# Substitutions in a minibinder against a DUF7683 protein

The target is a DUF7683 domain-containing protein from Enterobacteriaceae, possibly just one domain of it.

Target sequence: MIVYSIDVYSKTDELLLYEIIISQRNVAALYDIMGISDEDEADFSHGIGVYNINEKQARLLEKLIGKIFYSEDLIFQLSGGEL

Starting design, an 86-residue minibinder: SNAQRIAQNYRKKSEQLREILKIPGDVPPELRQRGVERFEELERLFEIFDELSEEEQEEFIEELPQALRELVEAVLEVEEALRRSQ

Predicted complex (target, then binder):
Amino acid sequence: MIVYSIDVYSKTDELLLYEIIISQRNVAALYDIMGISDEDEADFSHGIGVYNINEKQARLLEKLIGKIFYSEDLIFQLSGGEL
Amino acid sequence: SNAQRIAQNYRKKSEQLREILKIPGDVPPELRQRGVERFEELERLFEIFDELSEEEQEEFIEELPQALRELVEAVLEVEEALRRSQ
């Protein structure tokens, strides 16, 4: 099973600060929010790839998960991994 | 840099996949061996990546997804064999 997360990094030292786990019920919405192309769909479904999250996408993700997390001082990437 | 963050993520994924190859079970040895070979190829690519300049790393990072995909496919076959062996 692939678990998706929003990986949050510090801009100043580039360290991973924390991960926000995406509930499985919300995974289907990730495809549209992240703009996953048909070409990338297979990779995305297997947790391959790392996707930068811009501010517009971050605000959509906040609405999706019900949690405010965006800051201009942080870097956000979406990734998946095998459970 | 962006490439370095992506490579860190890919390395973490590869290590998680490598751990699956170690799970005990009645798995055909050739499936485990193929998984190990894919992991070793990916490790070689990480070694190359680490020696590149940041500019070269930004170009090279695009080479990693295919090797990671091949490892994922090999690990999925091992997982299937583990499931059938129980």
């Amino acid at each position: 099973m692939i678990v998706y997360s929003i990986d949050v990094y510090s801009k100043t030292d580039e360290l991973l600060l924390y991960e926000i786990i995406i509930s499985q019920r919300n995974v289907a919405a990730l495809y549209d929010i992240m703009g996953i192309s048909d070409e990338d769909e297979a990779d995305f479904s297997h947790g391959i790839g790392v996707y930068n999250i811009n501010e517009k996408q971050a605000r959509l993700l906040e609405k999706l998960i019900g949690k405010i997390f965006y800051s201009e001082d942080l870097i956000f990437q979406l990734s998946g991994g095998e459970l | 840099s962006n490439a370095q963050r992506i490579a860190q993520n890919y390395r973490k994924k590869s290590e998680q996949l490598r751990e699956i190859l170690k799970i005990p079970g009645d798995v055909p040895p050739e499936l485990r061996q193929r998984g190990v070979e894919r992991f070793e190829e990916l490790e070689r690519l990480f070694e190359i990546f680490d020696e590149l300049s940041e500019e070269e790393q930004e170009e090279f990072i695009e080479e990693l997804p295919q090797a990671l995909r091949e490892l994922v496919e090999a690990v999925l076959e091992v997982e299937e064999a583990l499931r059938r062996s129980q």

All structures and binding effects described here are computed, and none has been measured.

The binder engages the target mainly through helices 1 and 3. Near its N terminus, S1 and N2 hydrogen-bond to target E14 and Q77, respectively, while R5 lies against target Y9, I75 and Q77 and forms a salt bridge with target E14. Binder I6, N9 and Y10 gather around target V50, K12 pairs with target E19, and K13 hydrogen-bonds to the backbone of target G47 and G80. From helix 3, L68, R69 and V72 cover target I48, and E79 sits near the similarly charged target E82.

Each variant is compared with the baseline, the best design so far. Residues belong to the binder unless marked as the target's.

1. N2→H/K13→D is predicted to weaken binding. The variant cannot be placed reliably, so its contacts are unknown. Aspartate cannot donate the hydrogen bonds that K13 makes to the target backbone, which is a plausible cause, but histidine may also disturb the bond from position 2 to target Q77.

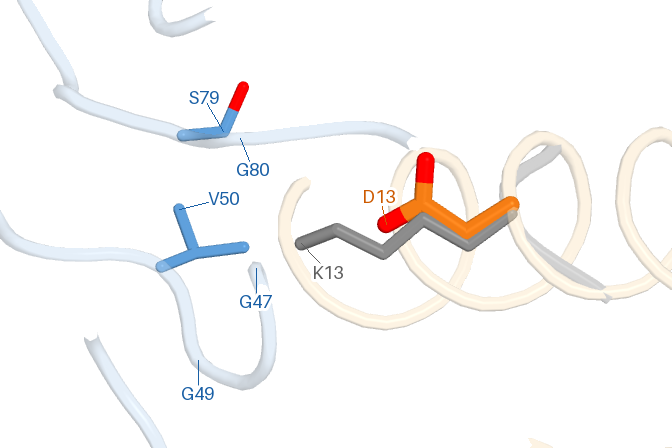
K13→D laid onto the earlier pose near target G47 and G80, with the old side chain gray, the new one orange and target residues blue. In every panel, a dashed line is a polar contact in that particular model; the description keeps to bonds found in a majority of the models.

2. Y10→F is predicted to strengthen binding and is carried forward. Both rings rest against target G49 and V50, so the contacts do not explain the gain. Possibly this small nonpolar patch suits a ring with no hydroxyl to pull away from water.

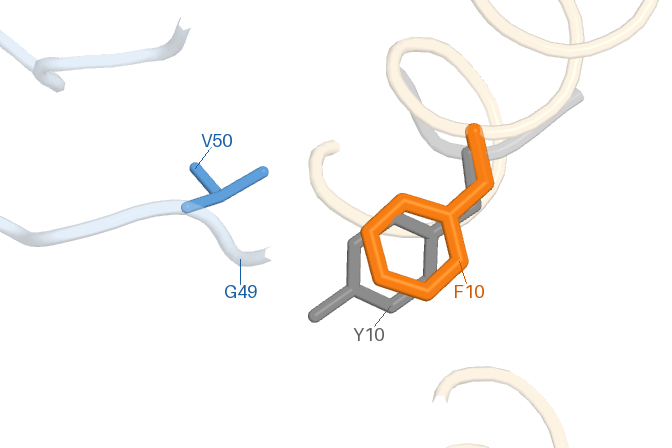
Y10→F beside target G49 and V50.

3. With N2→S/R5→L, predicted affinity is much lower, and no dependable binding mode emerges. Leucine lacks the reach and charge with which R5 spans target Y9, I75 and Q77 and pairs with target E14. Serine may also be too short to bond to target Q77, so either substitution could be responsible.

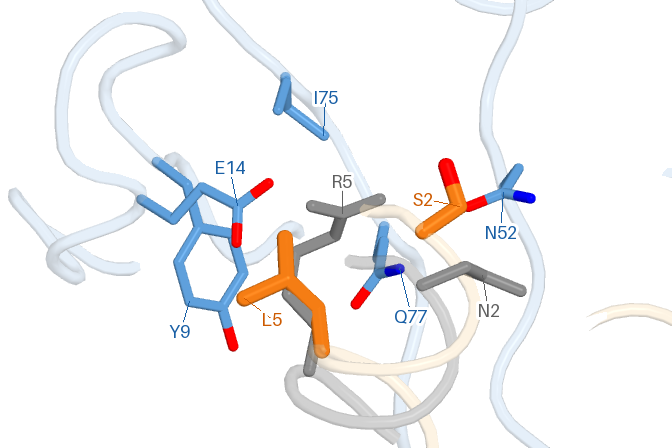
N2→S/R5→L near target Y9, E14, I75 and Q77.

4. K13→H is predicted to be strongly deleterious. In the baseline, lysine hydrogen-bonds to the backbone of target G47, G49 and G80, whereas the variant's placement is uncertain. A long, flexible chain ending in an ammonium group suits a cluster of backbone carbonyls, and the shorter, mostly neutral histidine probably cannot stand in for it.

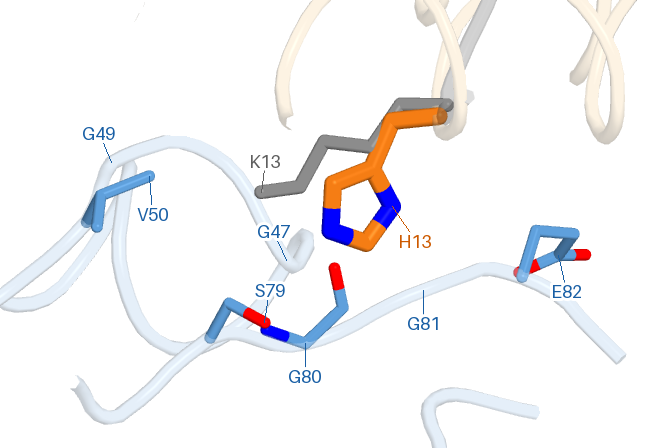
K13→H laid onto the earlier pose, with target G47, G49 and G80.

5. The N9→H/P65→R variant is predicted to bind more tightly and becomes the baseline. Position 9 trades hydrogen bonds with target D7 and S79 for bonds to the backbone of target G47 and G80, and its ring nestles against target V50, S79 and G80. K13 gives up those same backbone partners, bonding instead to the backbone of target H46 and forming a salt bridge with target E82. R65 only grazes target D43 and I48, so histidine seems the likelier contributor, though it is not tested alone.

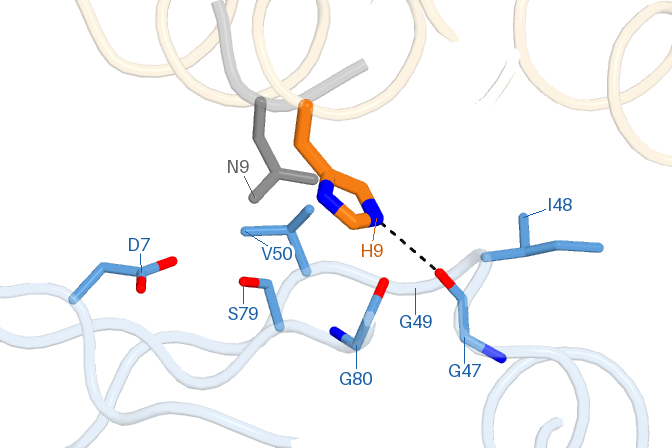
N9→H among target D7, G47, V50, S79 and G80.

6. H9→N/L76→V is predicted to weaken binding greatly. Asparagine bonds to target S79 again, and K13 returns to target G47 and G80, losing its salt bridge. Valine also removes a faint contact with target H46. The result fits the idea that H9 and K13 work together, although the shorter side chain at 76 may share the blame.

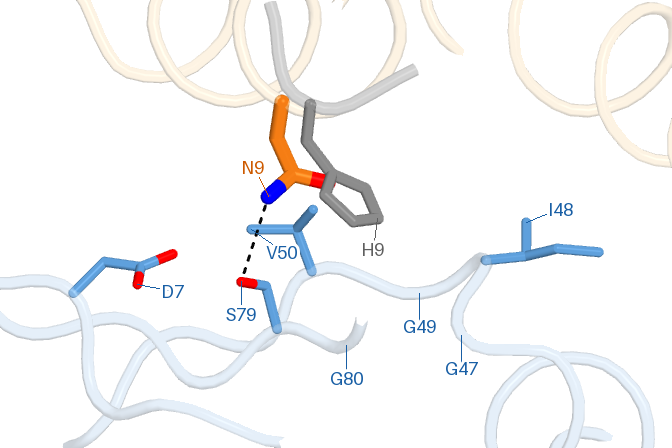
H9→N with target G47, V50, S79 and G80.

7. Predicted affinity falls sharply with R5→H/K13→S. The modelled complex is too uncertain to read, but both substitutions remove long, positive side chains. Losing their salt bridges to target E14 and E82 would be expected to loosen helix 1 at separate points.

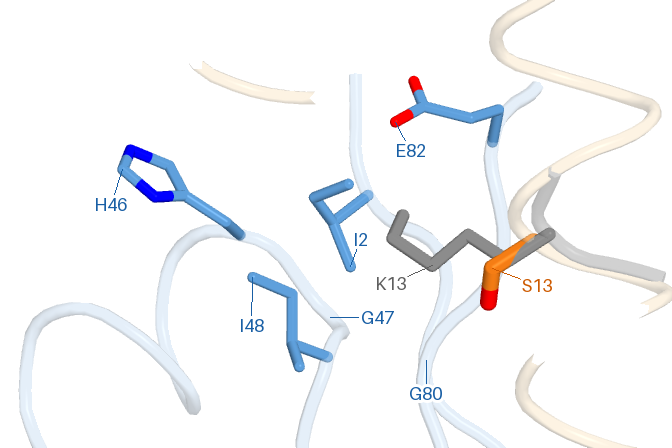
K13→S laid onto the earlier pose near target H46, G47 and E82.

8. K13→H/L17→Y is predicted to be highly deleterious and yields no trustworthy pose. In the baseline, K13 pairs with target E82 and L17 leans against it. Tyrosine might crowd that spot, but histidine at 13 is damaging on its own in variant 4, so little can be concluded about position 17.

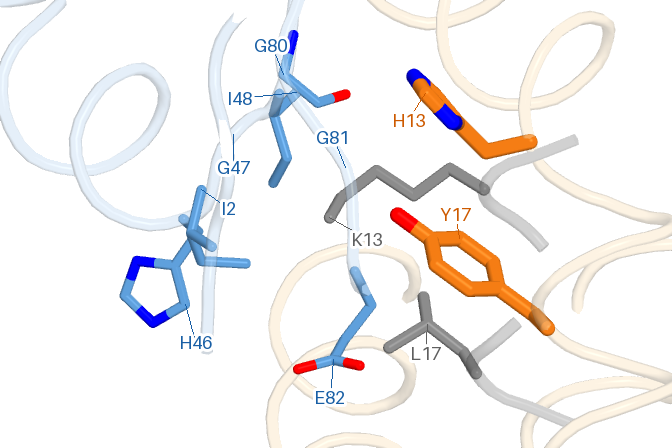
K13→H/L17→Y near target H46, G47 and E82.

9. The I6→F/Q16→L variant is predicted to bind more weakly. Phenylalanine keeps the contact with target V50 and extends to target N52 and Q77, while N2 switches its hydrogen bond from target Q77 to target N52. Leucine loses the bond that Q16 makes to the backbone of target E82 and scarcely reaches that residue. Here a broader contact at one position comes with no net benefit.

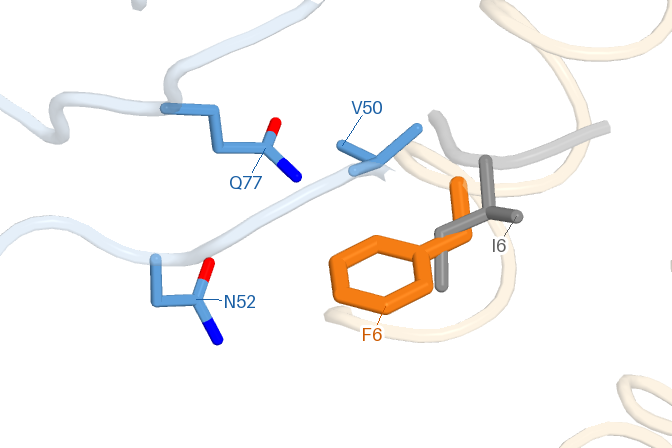
I6→F beside target V50, N52 and Q77.

10. For H9→W/I20→K, predicted affinity is far lower. Tryptophan lies against target I48, G49 and V50 without histidine's backbone bonds, and lysine loses the slight contact of I20 with target E82. The binder shifts, and S1, N2 and I6 lose their former contacts, which suggests that the indole is too bulky for histidine's niche.

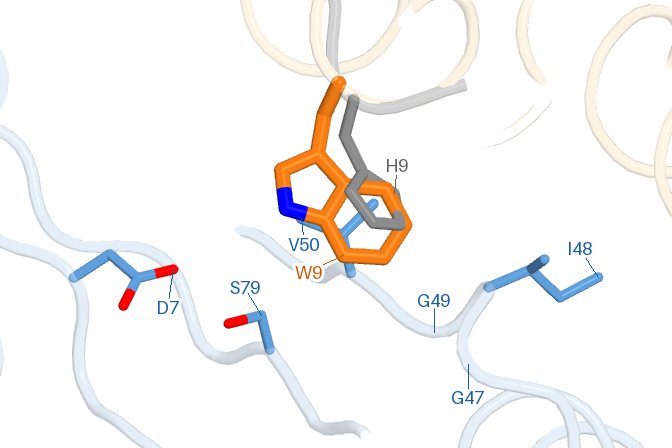
H9→W near target I48, G49 and V50, with the old binder laid onto the new pose.

11. K13→H/V72→L is predicted to weaken binding severely. V72 sits against target H46 and I48 in the baseline, but the variant has no clear placement in which to judge leucine. The larger nonpolar side chain evidently does not rescue a design lacking the lysine's backbone bond and salt bridge.

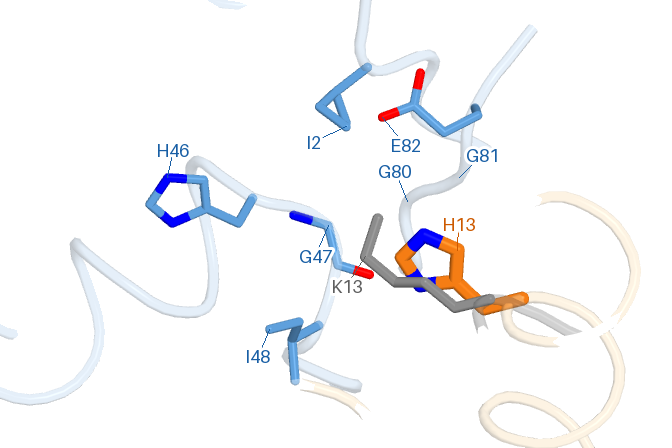
K13→H with target H46, G47, I48 and E82.

12. L17→K is predicted to be deleterious. Lysine replaces leucine's packing against target E82 with a salt bridge, and R65 gains one with target D43. However, H9 loses its hold on target G80, and K12 no longer pairs with target E19. An attractive charge pair can apparently cost more in neighbouring contacts than it returns.

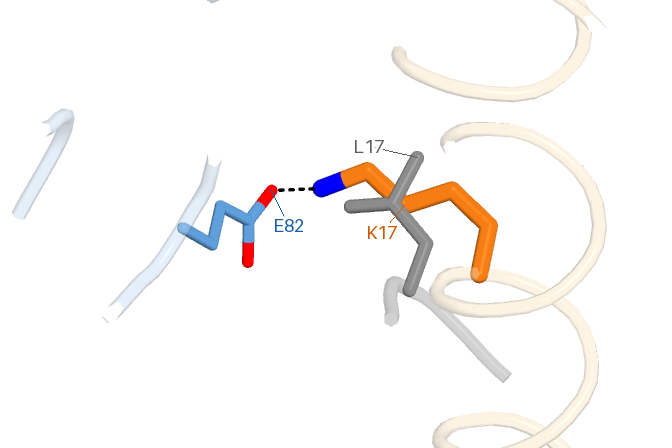
L17→K beside target E82.

13. The N2→Q/L17→K variant is predicted to bind much more weakly. Glutamine settles against target N52 and I75, with a backbone hydrogen bond linking it to target Q77, while K17 merely brushes target H46. The binder moves, breaking the bonds from S1 to target E14 and from H9 to target G80. The longer amide may push helix 1 out of position, compounding the cost of K17.

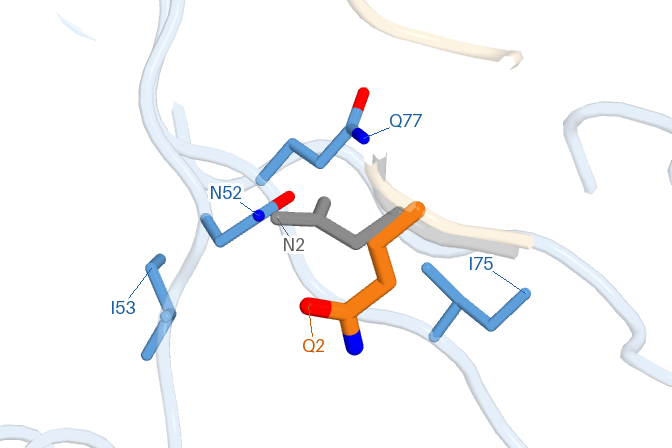
N2→Q near target N52, I75 and Q77, with the old binder laid onto the new pose.

14. R5→W lowers predicted affinity greatly. Tryptophan touches target E14 and I75 but gives up the salt bridge and the contacts with target Y9 and Q77. N2, I6 and H9 lose contacts too. Arginine probably suits this site because it combines a flexible stem that can pack with a charged tip, which a rigid, neutral ring cannot imitate.

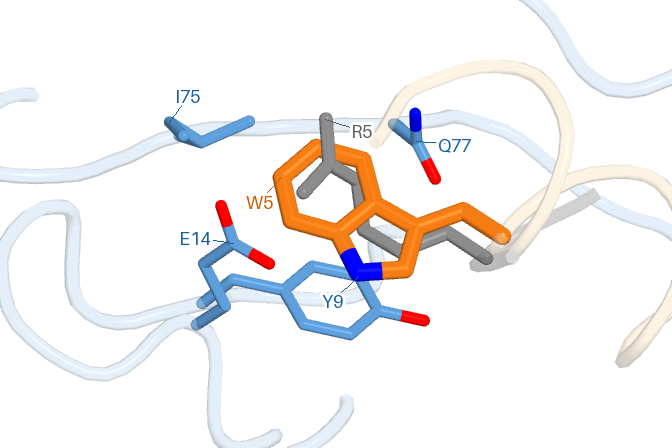
R5→W among target Y9, E14, I75 and Q77.

15. F46→L/E79→R is predicted to be beneficial, and both substitutions join the baseline. E79 has no consistent partner in the preceding baseline, whereas arginine forms a salt bridge with target E82. The gain comes despite H9 losing its bond to target G80 and F10 its contact with target I48. Charge reversal is the likely reason, since position 46 on helix 2 makes no lasting target contact, but an indirect effect from there is not excluded.

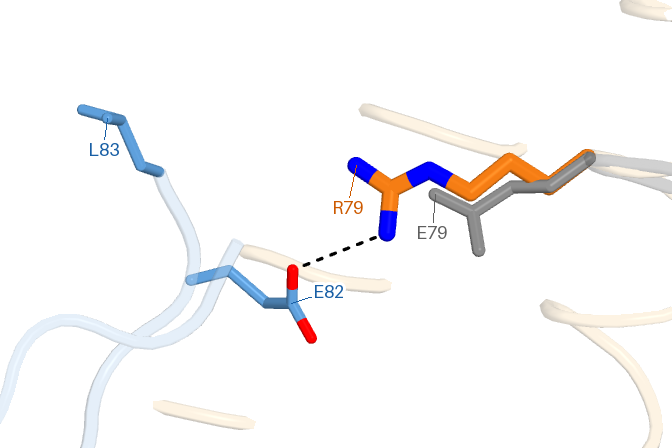
E79→R beside target E82 and L83.

16. H9→Q/V36→I is predicted to weaken binding. Glutamine hydrogen-bonds to target Y9 and S79 and still meets target V50, but lacks histidine's bond to target G47 and its contact with target G80. Which partners position 9 reaches may matter more than simply forming hydrogen bonds. Position 36 stays out of the interface, and its share is unknown.

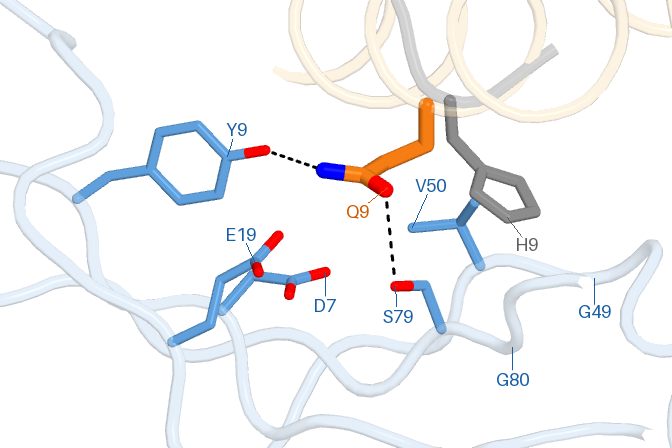
H9→Q with target Y9, V50, S79 and G80.

17. With Q16→H, predicted affinity is lower. Histidine still rests against target E82, but glutamine's hydrogen bond to that residue's backbone disappears. Since this is the only substitution, the lost bond is a reasonable explanation.

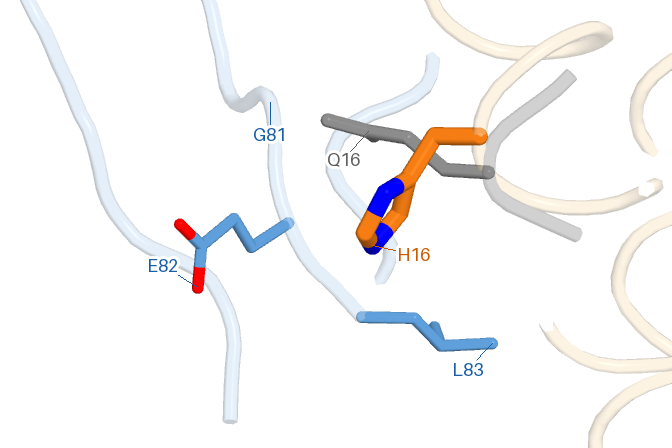
Q16→H near target G81, E82 and L83.

18. The H9→K/K13→Q variant is predicted to bind far more weakly, and its position on the target is unresolved. It removes both the ring beside target V50 and the charge paired with target E82. A lysine one helical turn earlier apparently cannot make up for them.

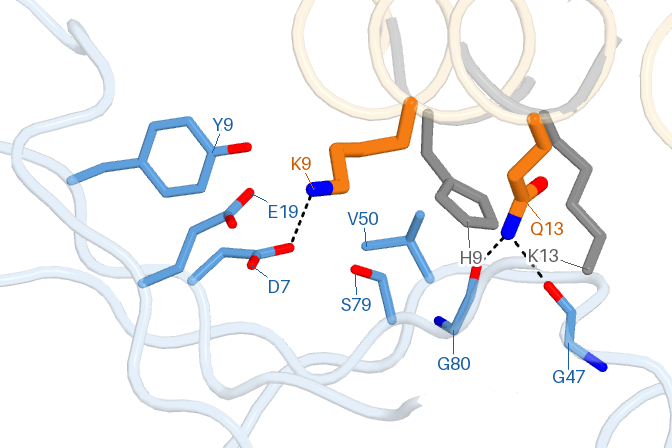
H9→K/K13→Q near target G47, V50, S79 and G80.

The best design overall is variant 15, which carries N9→H/Y10→F/F46→L/P65→R/E79→R. Its predicted affinity is much higher than that of the starting design, and its interface is modelled with confidence.

Final sequence: SNAQRIAQHFRKKSEQLREILKIPGDVPPELRQRGVERFEELERLLEIFDELSEEEQEEFIEELRQALRELVEAVLEVREALRRSQ

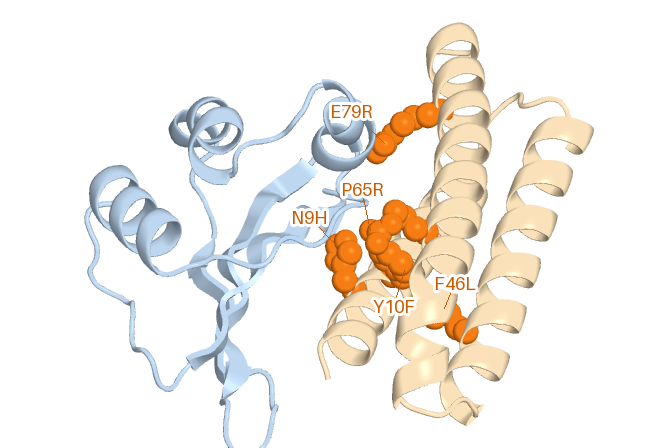
The final complex, with the target pale blue, the binder pale orange and side chains that differ from the start as orange spheres.

Against this target, the predictions favor a helix 1 that reaches exposed backbone and acidic side chains. They favor lysine at 13, bonded to the backbone of target H46 and paired with target E82, and arginine at 5, lying across target Y9, I75 and Q77. Every variant replacing either fares worse. Glutamine at 16 supplies a bond to the backbone of target E82, and phenylalanine is preferred to tyrosine at 10. Histidine at 9 and asparagine at 2 are also favored, though only paired substitutions support them.

On helix 3, the favored design keeps nonpolar L68, V72 and L76 over the patch formed by target H46 and I48, with arginines at 69 and 79 facing target D43 and E82. The predictions argue against tryptophan at 5 or 9, against shortening or neutralizing K13, and against adding contacts, as lysine at 17 does, at the expense of those already holding helix 1 in place.